# Designing a minibinder against a MazF family toxin

The target is a MazF family toxin-antitoxin system toxin component from Bacillota.

Target sequence: MSRKDIRRFEIWLARDCFGKDGYRPVIVLSDDAESRTVTVIPLTSDRESTQLATHIILSGHGLAVPSRALCEQLRTVRRNTLIRCMGYVHEPFERLALAHATAAHLGLLNLPV

Starting binder: MDRDEDDISYKEEVEIIERMIRKAKKKFKDPKDQPFLINLENQVSAYENGKTFDPSFLKQILEFFIEFLEKREEKKEQ

Structure prediction before any mutation:
Amino acid sequence: MSRKDIRRFEIWLARDCFGKDGYRPVIVLSDDAESRTVTVIPLTSDRESTQLATHIILSGHGLAVPSRALCEQLRTVRRNTLIRCMGYVHEPFERLALAHATAAHLGLLNLPV
Amino acid sequence: MDRDEDDISYKEEVEIIERMIRKAKKKFKDPKDQPFLINLENQVSAYENGKTFDPSFLKQILEFFIEFLEKREEKKEQ
């Protein structure tokens, strides 16, 4: 059985898992090679008026189009939904911002433990 | 009391973050850098309104971003 080498913070072209339309770039958040699933965040170039605090602006390092990561719309999909690697989130501030906004959305920063 | 000091530290961190953002906006005027700074402001506001953002994370992100901007400015001068 062949598995794609998919790593956290890589940017992949994905089959439409957020609607009916063709393909969408996503950022990989999970890093479990044993899983048949991966958790991803969609990227959009849409700069419309509704901006949430969980939206992270990628500065465009290595990306052809400025993009917004919609961390609150994270989704777990099967690994074969990801078609090809398009790039990587290179800057530490971007990776940390993605992790922070995702954890904030999930309520993981204030767990009563 | 450690918990009381931690609560005061978060309030102080928010004030530091707000000052850092204001200084960054004044110093780094490139329009392409403003959306990220504005998003950090939105996260500070969300925290102040009870959302589960963390001021320590916000400060660290902002520090890395400012370092990135400063390094980029140094290359332009060379």

Every structure and change in binding here is computed, not measured.

## Mutant 1

Problem: Are the binder mutations phenylalanine 57 to tyrosine, isoleucine 61 to leucine and phenylalanine 65 to leucine worth keeping?

Solution: No, predicted binding declines. The binder shifts, and all three positions, in its third helix, lose contacts. Tyr57 gives up target Leu109, Leu61 leaves target Leu96, Ala97 and His100 to graze Phe93, and Leu65 loses target Phe93. Thinner hydrophobic packing is the likely cost.

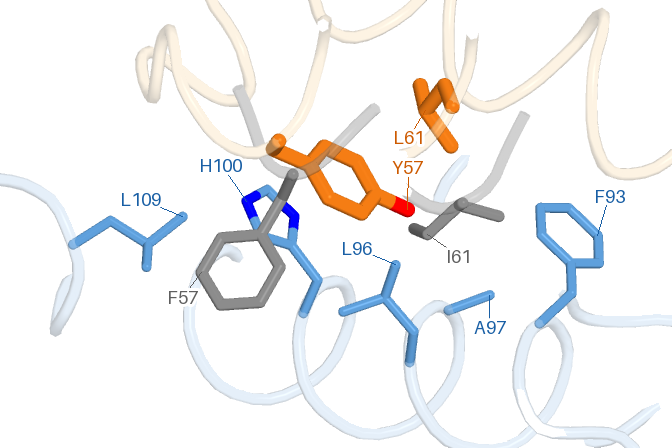
Phenylalanine 57 to tyrosine and isoleucine 61 to leucine, old side chains gray and new orange, with target Phe93, Leu96 and His100 in blue. Each close-up shows one of several predicted models, with close polar atoms joined by dashes; some don't hold up in repeat predictions, and the text doesn't count them.

## Mutant 2

Problem: Are glycine 50 to proline, threonine 52 to phenylalanine and phenylalanine 57 to tyrosine favorable together?

Solution: Yes, they are predicted to be favorable, and this becomes the parent sequence. In the binder's loop, Pro50 gains a backbone hydrogen bond to target Asn110. Where threonine bonded to target Ala104 and touched Asn110, Phe52 covers Ala53, Thr54, His100 and Ala104, its backbone bonding to His100. Tyr57 trades target Leu109 for Ala97 as the binder shifts. A stiffer loop and broad aromatic contact may both help.

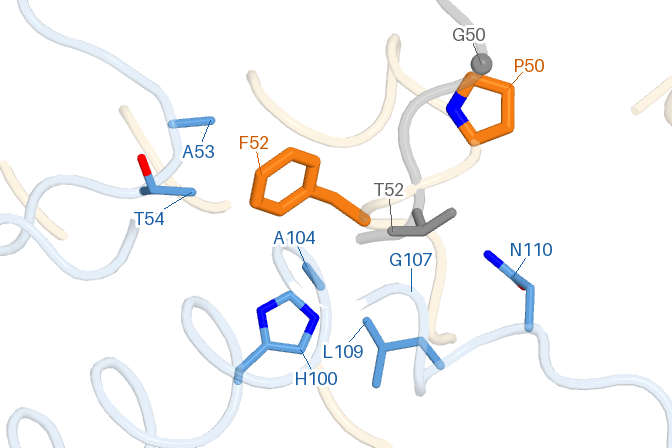
Threonine 52 to phenylalanine and glycine 50 to proline, with target Ala53, His100, Ala104 and Asn110.

## Mutant 3

Problem: Do glutamine 43 to glutamate, aspartate 54 to leucine and phenylalanine 64 to leucine bring a gain in affinity?

Solution: No, predicted affinity falls sharply. Binder Glu43 keeps the hydrogen bond to target His100, and Leu54 sits more closely against His100 and Leu109. Binder Leu64 retains target Phe93 but loses Pro92. That loss or the new charge at 43 may matter, though the contacts hardly explain so large a drop.

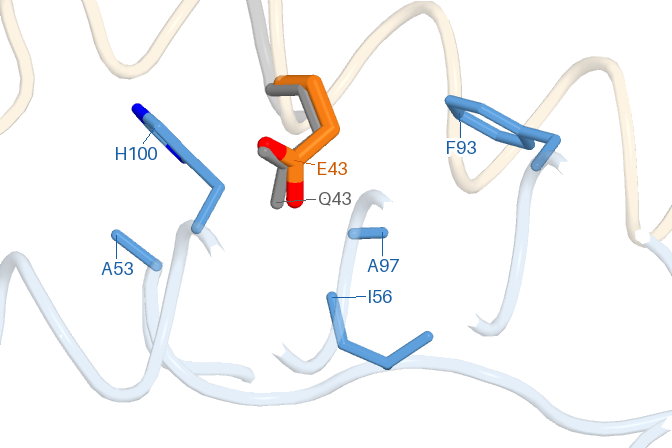
Glutamine 43 to glutamate, with target Ala53 and His100.

## Mutant 4

Problem: Do isoleucine 38 to serine, asparagine 39 to phenylalanine and phenylalanine 64 to tryptophan leave binding unchanged?

Solution: No, predicted binding drops steeply, and no reliable complex emerges. In the parent's second helix, Ile38 rests on target Ile57 and Asn39 hydrogen-bonds to its backbone. Serine offers little hydrophobic surface, phenylalanine's ring cannot make that bond, and tryptophan might crowd target Pro92 and Phe93.

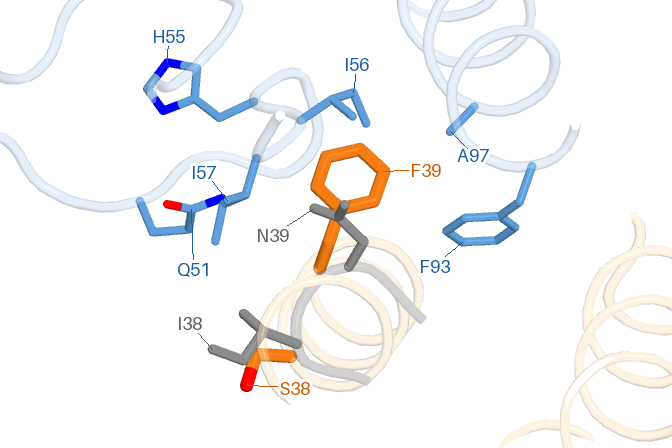
Asparagine 39 to phenylalanine and isoleucine 38 to serine, overlaid on the parent's pose, with target Ile57 and Phe93.

## Mutant 5

Problem: Is binding lower or higher after glutamine 43 to tyrosine, phenylalanine 52 to asparagine and aspartate 54 to threonine?

Solution: Much lower in the prediction, with the binder's placement uncertain. Binder Asp54 was only marginally involved, so likelier causes are losing Phe52's broad contact and Gln43's hydrogen bond to target His100.

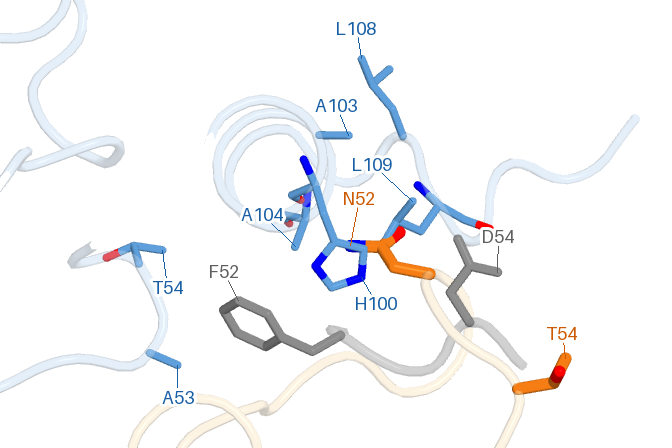
Phenylalanine 52 to asparagine and aspartate 54 to threonine, overlaid on the parent's pose, with target His100 and Ala104.

## Mutant 6

Problem: Do phenylalanine 36 to aspartate, glutamine 60 to tyrosine and phenylalanine 64 to leucine hold the target more firmly?

Solution: No, far less firmly as modelled, with no dependable docking. Binder Phe36 and Phe64 both met target Phe93, while Gln60 met Leu96. Removing both rings and introducing a charge probably suits this greasy patch poorly.

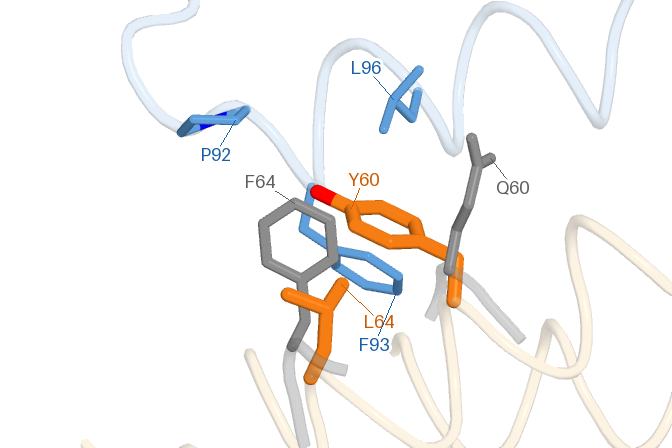
Phenylalanine 64 to leucine and glutamine 60 to tyrosine, with target Pro92, Phe93 and Leu96.

## Mutant 7

Problem: Would phenylalanine 36 to tyrosine, asparagine 42 to glutamate and phenylalanine 53 to tyrosine be worth adopting?

Solution: No, predicted binding declines greatly, and the arrangement is unresolved. Binder Phe36 lay against target Phe93, while Asn42 and Phe53 only brushed the target. Added hydroxyls can be costly to bury, but the old contacts leave the cause unclear.

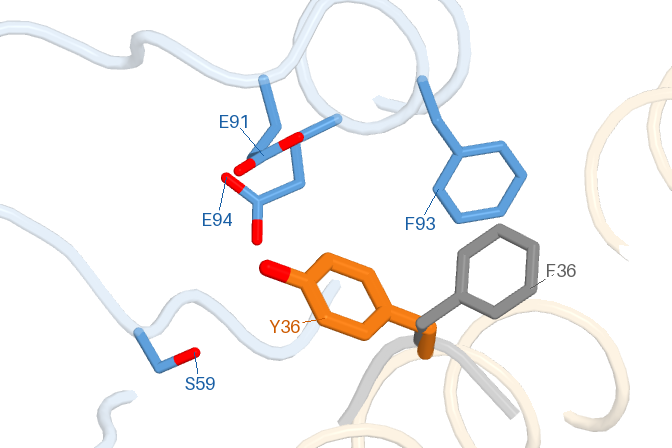
Phenylalanine 36 to tyrosine, overlaid on the parent's pose, with target Glu91, Phe93 and Glu94.

## Mutant 8

Problem: Could you say whether glutamine 43 to serine, proline 50 to tyrosine and lysine 51 to phenylalanine are favorable?

Solution: They are predicted to be very unfavorable, giving no trustworthy structure. Serine may be too short to reach target His100. Losing proline may also loosen the binder loop, where Pro50 bonded to target Asn110 and Lys51 lay against Ala104 and His105.

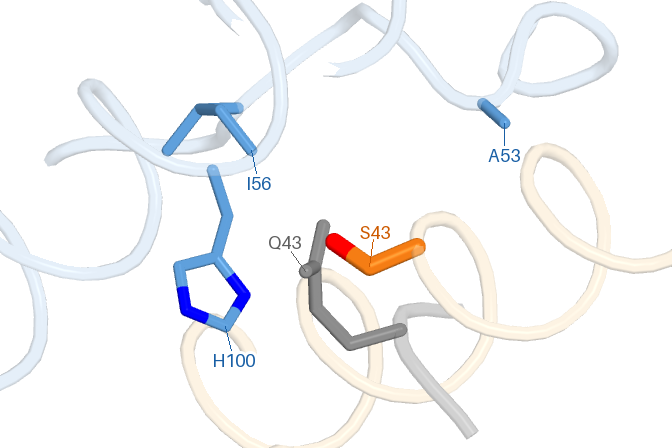
Glutamine 43 to serine, with target Ala53, Ile56 and His100.

## Mutant 9

Problem: Are proline 50 to isoleucine, lysine 51 to alanine and aspartate 54 to leucine gain-of-affinity mutations?

Solution: No, computed affinity is greatly reduced, and the binder cannot be placed with confidence. All three alter the loop facing target Ala104, His105 and Asn110. Isoleucine could still form proline's backbone bond, so a changed loop shape is a plausible explanation.

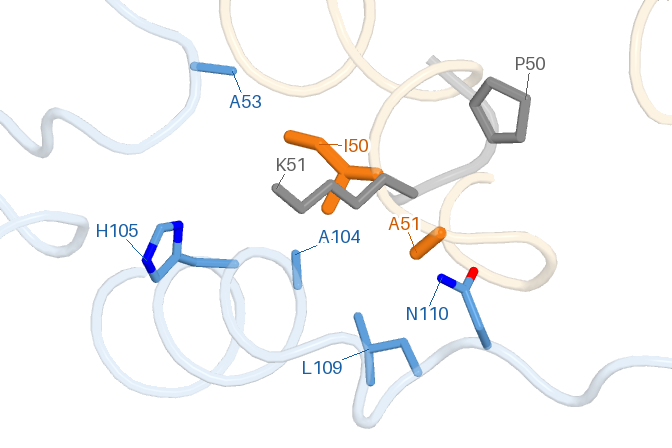
Lysine 51 to alanine and proline 50 to isoleucine, with target Ala104, His105 and Asn110.

## Mutant 10

Problem: Does binding stay the same with proline 35 to aspartate, isoleucine 38 to valine and tyrosine 57 to tryptophan?

Solution: No, predicted binding goes far down. Binder Asp35 sets a charge against target Ile57, which the shorter Val38 leaves. Trp57 exchanges target Ala97 for Ala99. The binder shifts, and its Asn39 loses the bond to target Ile57, bonding to His55 instead, which suggests a poorer seating.

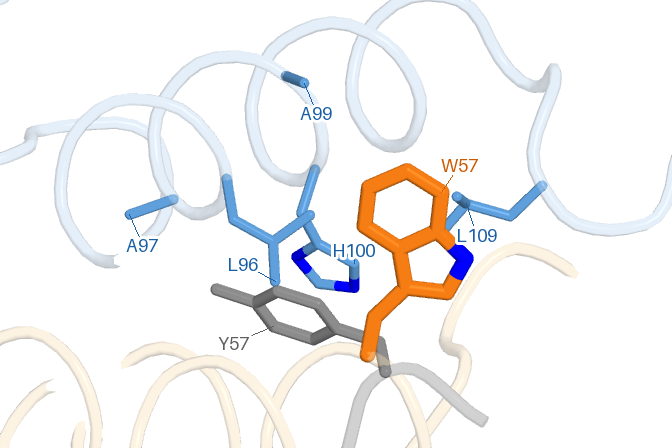
Tyrosine 57 to tryptophan, with target Leu96, Ala97, Ala99 and His100.

## Mutant 11

Problem: Do leucine 40 to methionine, tyrosine 57 to phenylalanine and phenylalanine 64 to serine lower or raise binding?

Solution: They lower it greatly in the prediction. Binder Met40 keeps target Phe93, and Phe57 trades Ala97 for Phe93. Small, polar Ser64 loses target Pro92, as leucine did, hinting that this position needs a ring's reach.

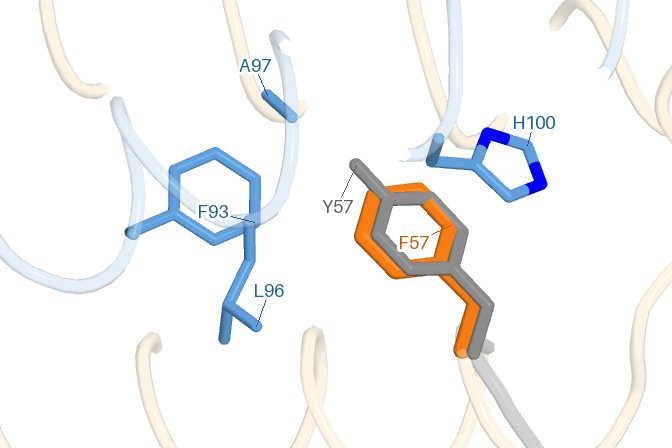
Tyrosine 57 to phenylalanine, with target Phe93, Leu96, Ala97 and His100.

## Mutant 12

Problem: Is the target bound more firmly after proline 35 to serine, isoleucine 38 to leucine and alanine 46 to glycine?

Solution: No, less firmly as modelled. Binder Ser35 gains a hydrogen bond to target Ser59, and Leu38 stays on Ile57. However, Gly46 loses a light touch on target Ala53, and binder Gln43 loses its bond to His100. Glycine may also destabilize the second helix.

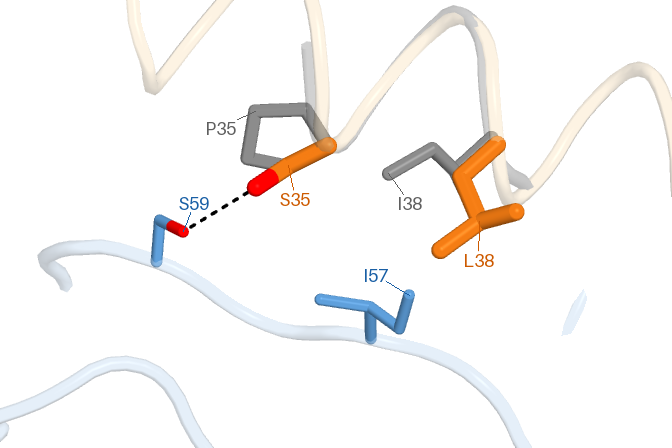
Proline 35 to serine and isoleucine 38 to leucine, with target Ile57 and Ser59.

## Mutant 13

Problem: Would proline 35 to isoleucine, asparagine 42 to threonine and lysine 75 to glutamate be worth keeping?

Solution: Yes, predicted binding improves, and this becomes the parent sequence. Glancing contacts in the second helix fill out: binder Ile35 settles on target Ile57, and Thr42 on Gln51. Binder Asn39 adds target Ile56, though Gln43 loses its His100 bond. Position 75 stays off the interface, so closer packing by the branched side chains is the likelier benefit.

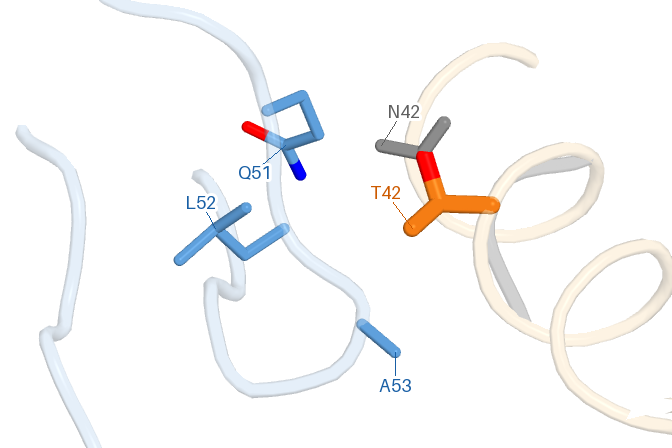
Asparagine 42 to threonine, with target Gln51, Leu52 and Ala53.

## Mutant 14

Problem: Are isoleucine 8 to proline, serine 9 to glycine and isoleucine 61 to leucine favorable for binding?

Solution: No, they are predicted to be strongly unfavorable, leaving the complex ill-defined. Binder positions 8 and 9 had no lasting target contact, but proline and glycine could disrupt the first helix. Leucine may also fit target Phe93 differently from isoleucine.

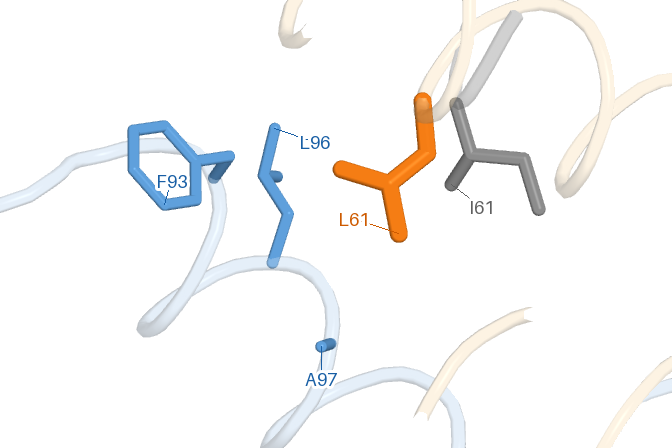
Isoleucine 61 to leucine, with target Phe93, Leu96 and Ala97.

## Mutant 15

Problem: Do phenylalanine 36 to arginine, asparagine 39 to tryptophan and phenylalanine 52 to leucine increase affinity?

Solution: No, predicted affinity plunges, and no convincing binding mode appears. Arginine brings charge where a ring met target Phe93, tryptophan is bulky where asparagine bonded to target Ile57, and leucine shrinks the loop's broadest contact. Any could contribute.

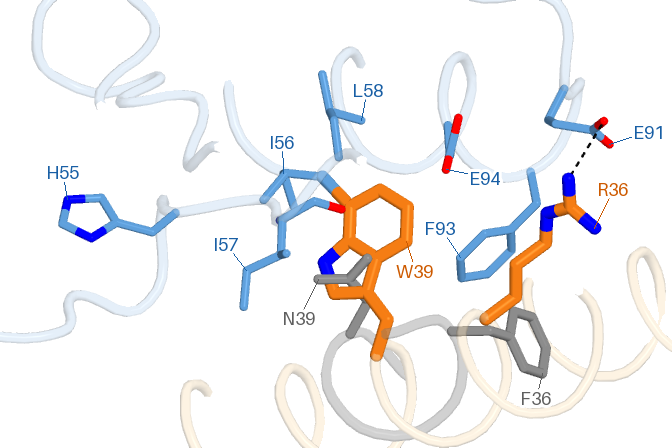
Asparagine 39 to tryptophan and phenylalanine 36 to arginine, with target Ile56, Ile57 and Phe93.

## Mutant 16

Problem: Do lysine 32 to valine, lysine 51 to arginine and isoleucine 61 to leucine leave binding unchanged?

Solution: No, predicted binding goes down. Where lysine rested on target His105, binder Arg51 hydrogen-bonds to the backbone of Ala104 and His105. Val32 loses only a faint touch on target Ser59, and Leu61 keeps Phe93. These contacts do not explain the decline.

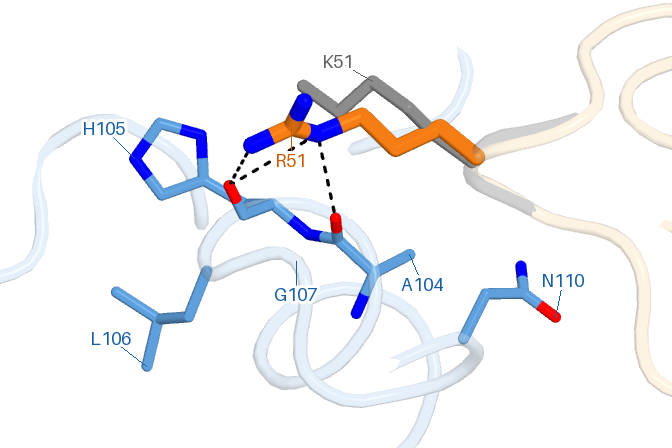
Lysine 51 to arginine, with target Ala104 and His105.

## Mutant 17

Problem: Is binding lower or higher after glutamate 48 to leucine, lysine 51 to alanine and glutamine 60 to glutamate?

Solution: Neither; predicted binding is essentially the same, and the parent sequence stays. Binder position 48 remains off the interface, and Glu60 keeps target Leu96. Ala51 loses target His105 and only skims nearby residues, suggesting that lysine's contact is dispensable.

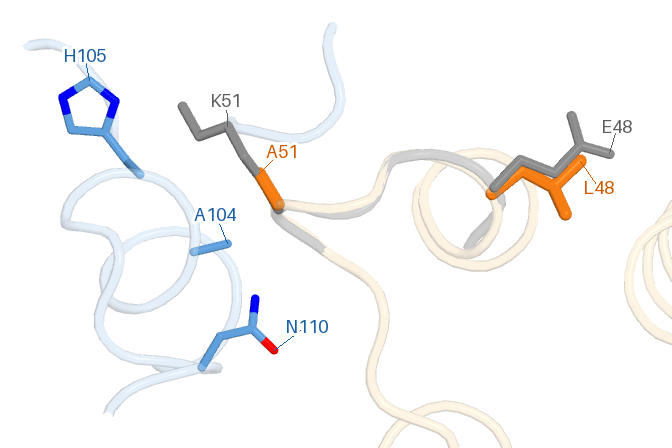
Lysine 51 to alanine and glutamate 48 to leucine, with target Ala104, His105 and Asn110.

## Mutant 18

Problem: Do leucine 40 to proline, lysine 51 to valine and phenylalanine 52 to asparagine give a firmer hold than the parent sequence?

Solution: No, the predicted hold is far weaker, with no settled orientation. Proline could kink the second helix where binder Leu40 met target Phe93. Asparagine again removes the ring covering target His100 and Ala104, probably a greater loss than lysine 51.

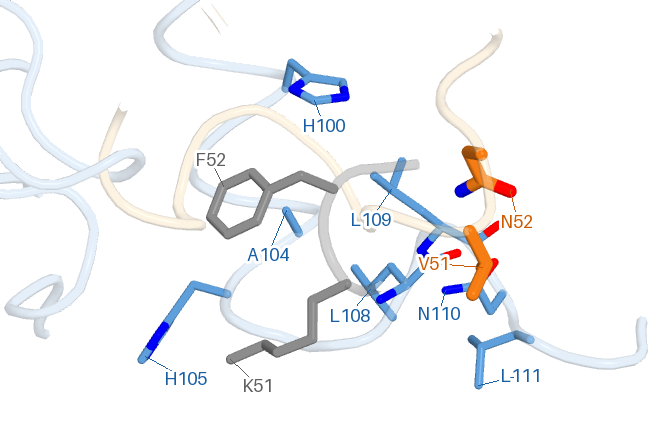
Phenylalanine 52 to asparagine and lysine 51 to valine, overlaid on the parent's pose, with target His100, Ala104 and His105.

## Mutant 19

Problem: Would lysine 51 to glutamate, phenylalanine 52 to tyrosine and tyrosine 57 to leucine be worth adopting?

Solution: No, predicted binding declines heavily. Binder Glu51 leaves target His105, Tyr52 loses Ala53 and Thr54, and Leu57 loses Ala97. Binder Pro50 and Gln43 lose their bonds to target Asn110 and Ala53, and new contacts elsewhere apparently cannot compensate. Tyrosine's hydroxyl may not fit where phenylalanine sat.

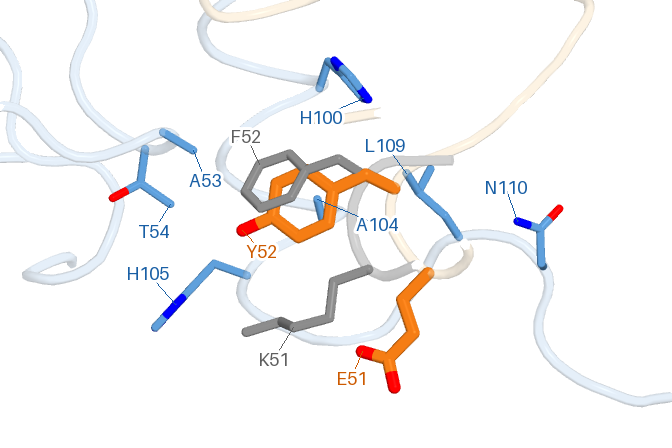
Phenylalanine 52 to tyrosine and lysine 51 to glutamate, with target Ala53, Thr54, His100 and His105.

## What this target wants

The best design is mutant 13, which also carries mutant 2's mutations. It has a confidently modelled interface and is predicted to bind far better than the start.

Final binder: MDRDEDDISYKEEVEIIERMIRKAKKKFKDPKDQIFLINLETQVSAYENPKFFDPSYLKQILEFFIEFLEKREEEKEQ

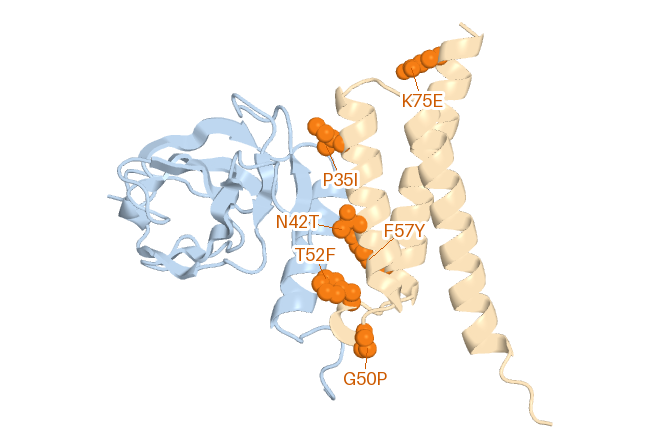
The final complex, target pale blue and binder pale orange, with side chains that differ from the start as orange spheres.

Mutations always came in groups, so individual preferences are inferences. The predictions favor hydrophobic binder residues around target Phe93: Phe36, Leu40, Ile61 and Phe64, the last also reaching Pro92. Binder Tyr57 covers target Leu96, Ala97 and His100. In the loop, they favor Pro50 bonding to target Asn110 and Phe52 spanning Ala53, Thr54, His100 and Ala104.

Along the second helix, they favor branched Ile35 and Thr42 against target Ile57 and Gln51, with the amides of binder Asn39 and Gln43 bonding to the target backbone at Ile57 and Ala53. Binder positions 48, 51 and 60 tolerate some change.

The predictions argue against replacing the binder's phenylalanines at 36, 52 or 64, putting bulky rings at 39 or leucine at 61, and introducing proline or glycine into its helices.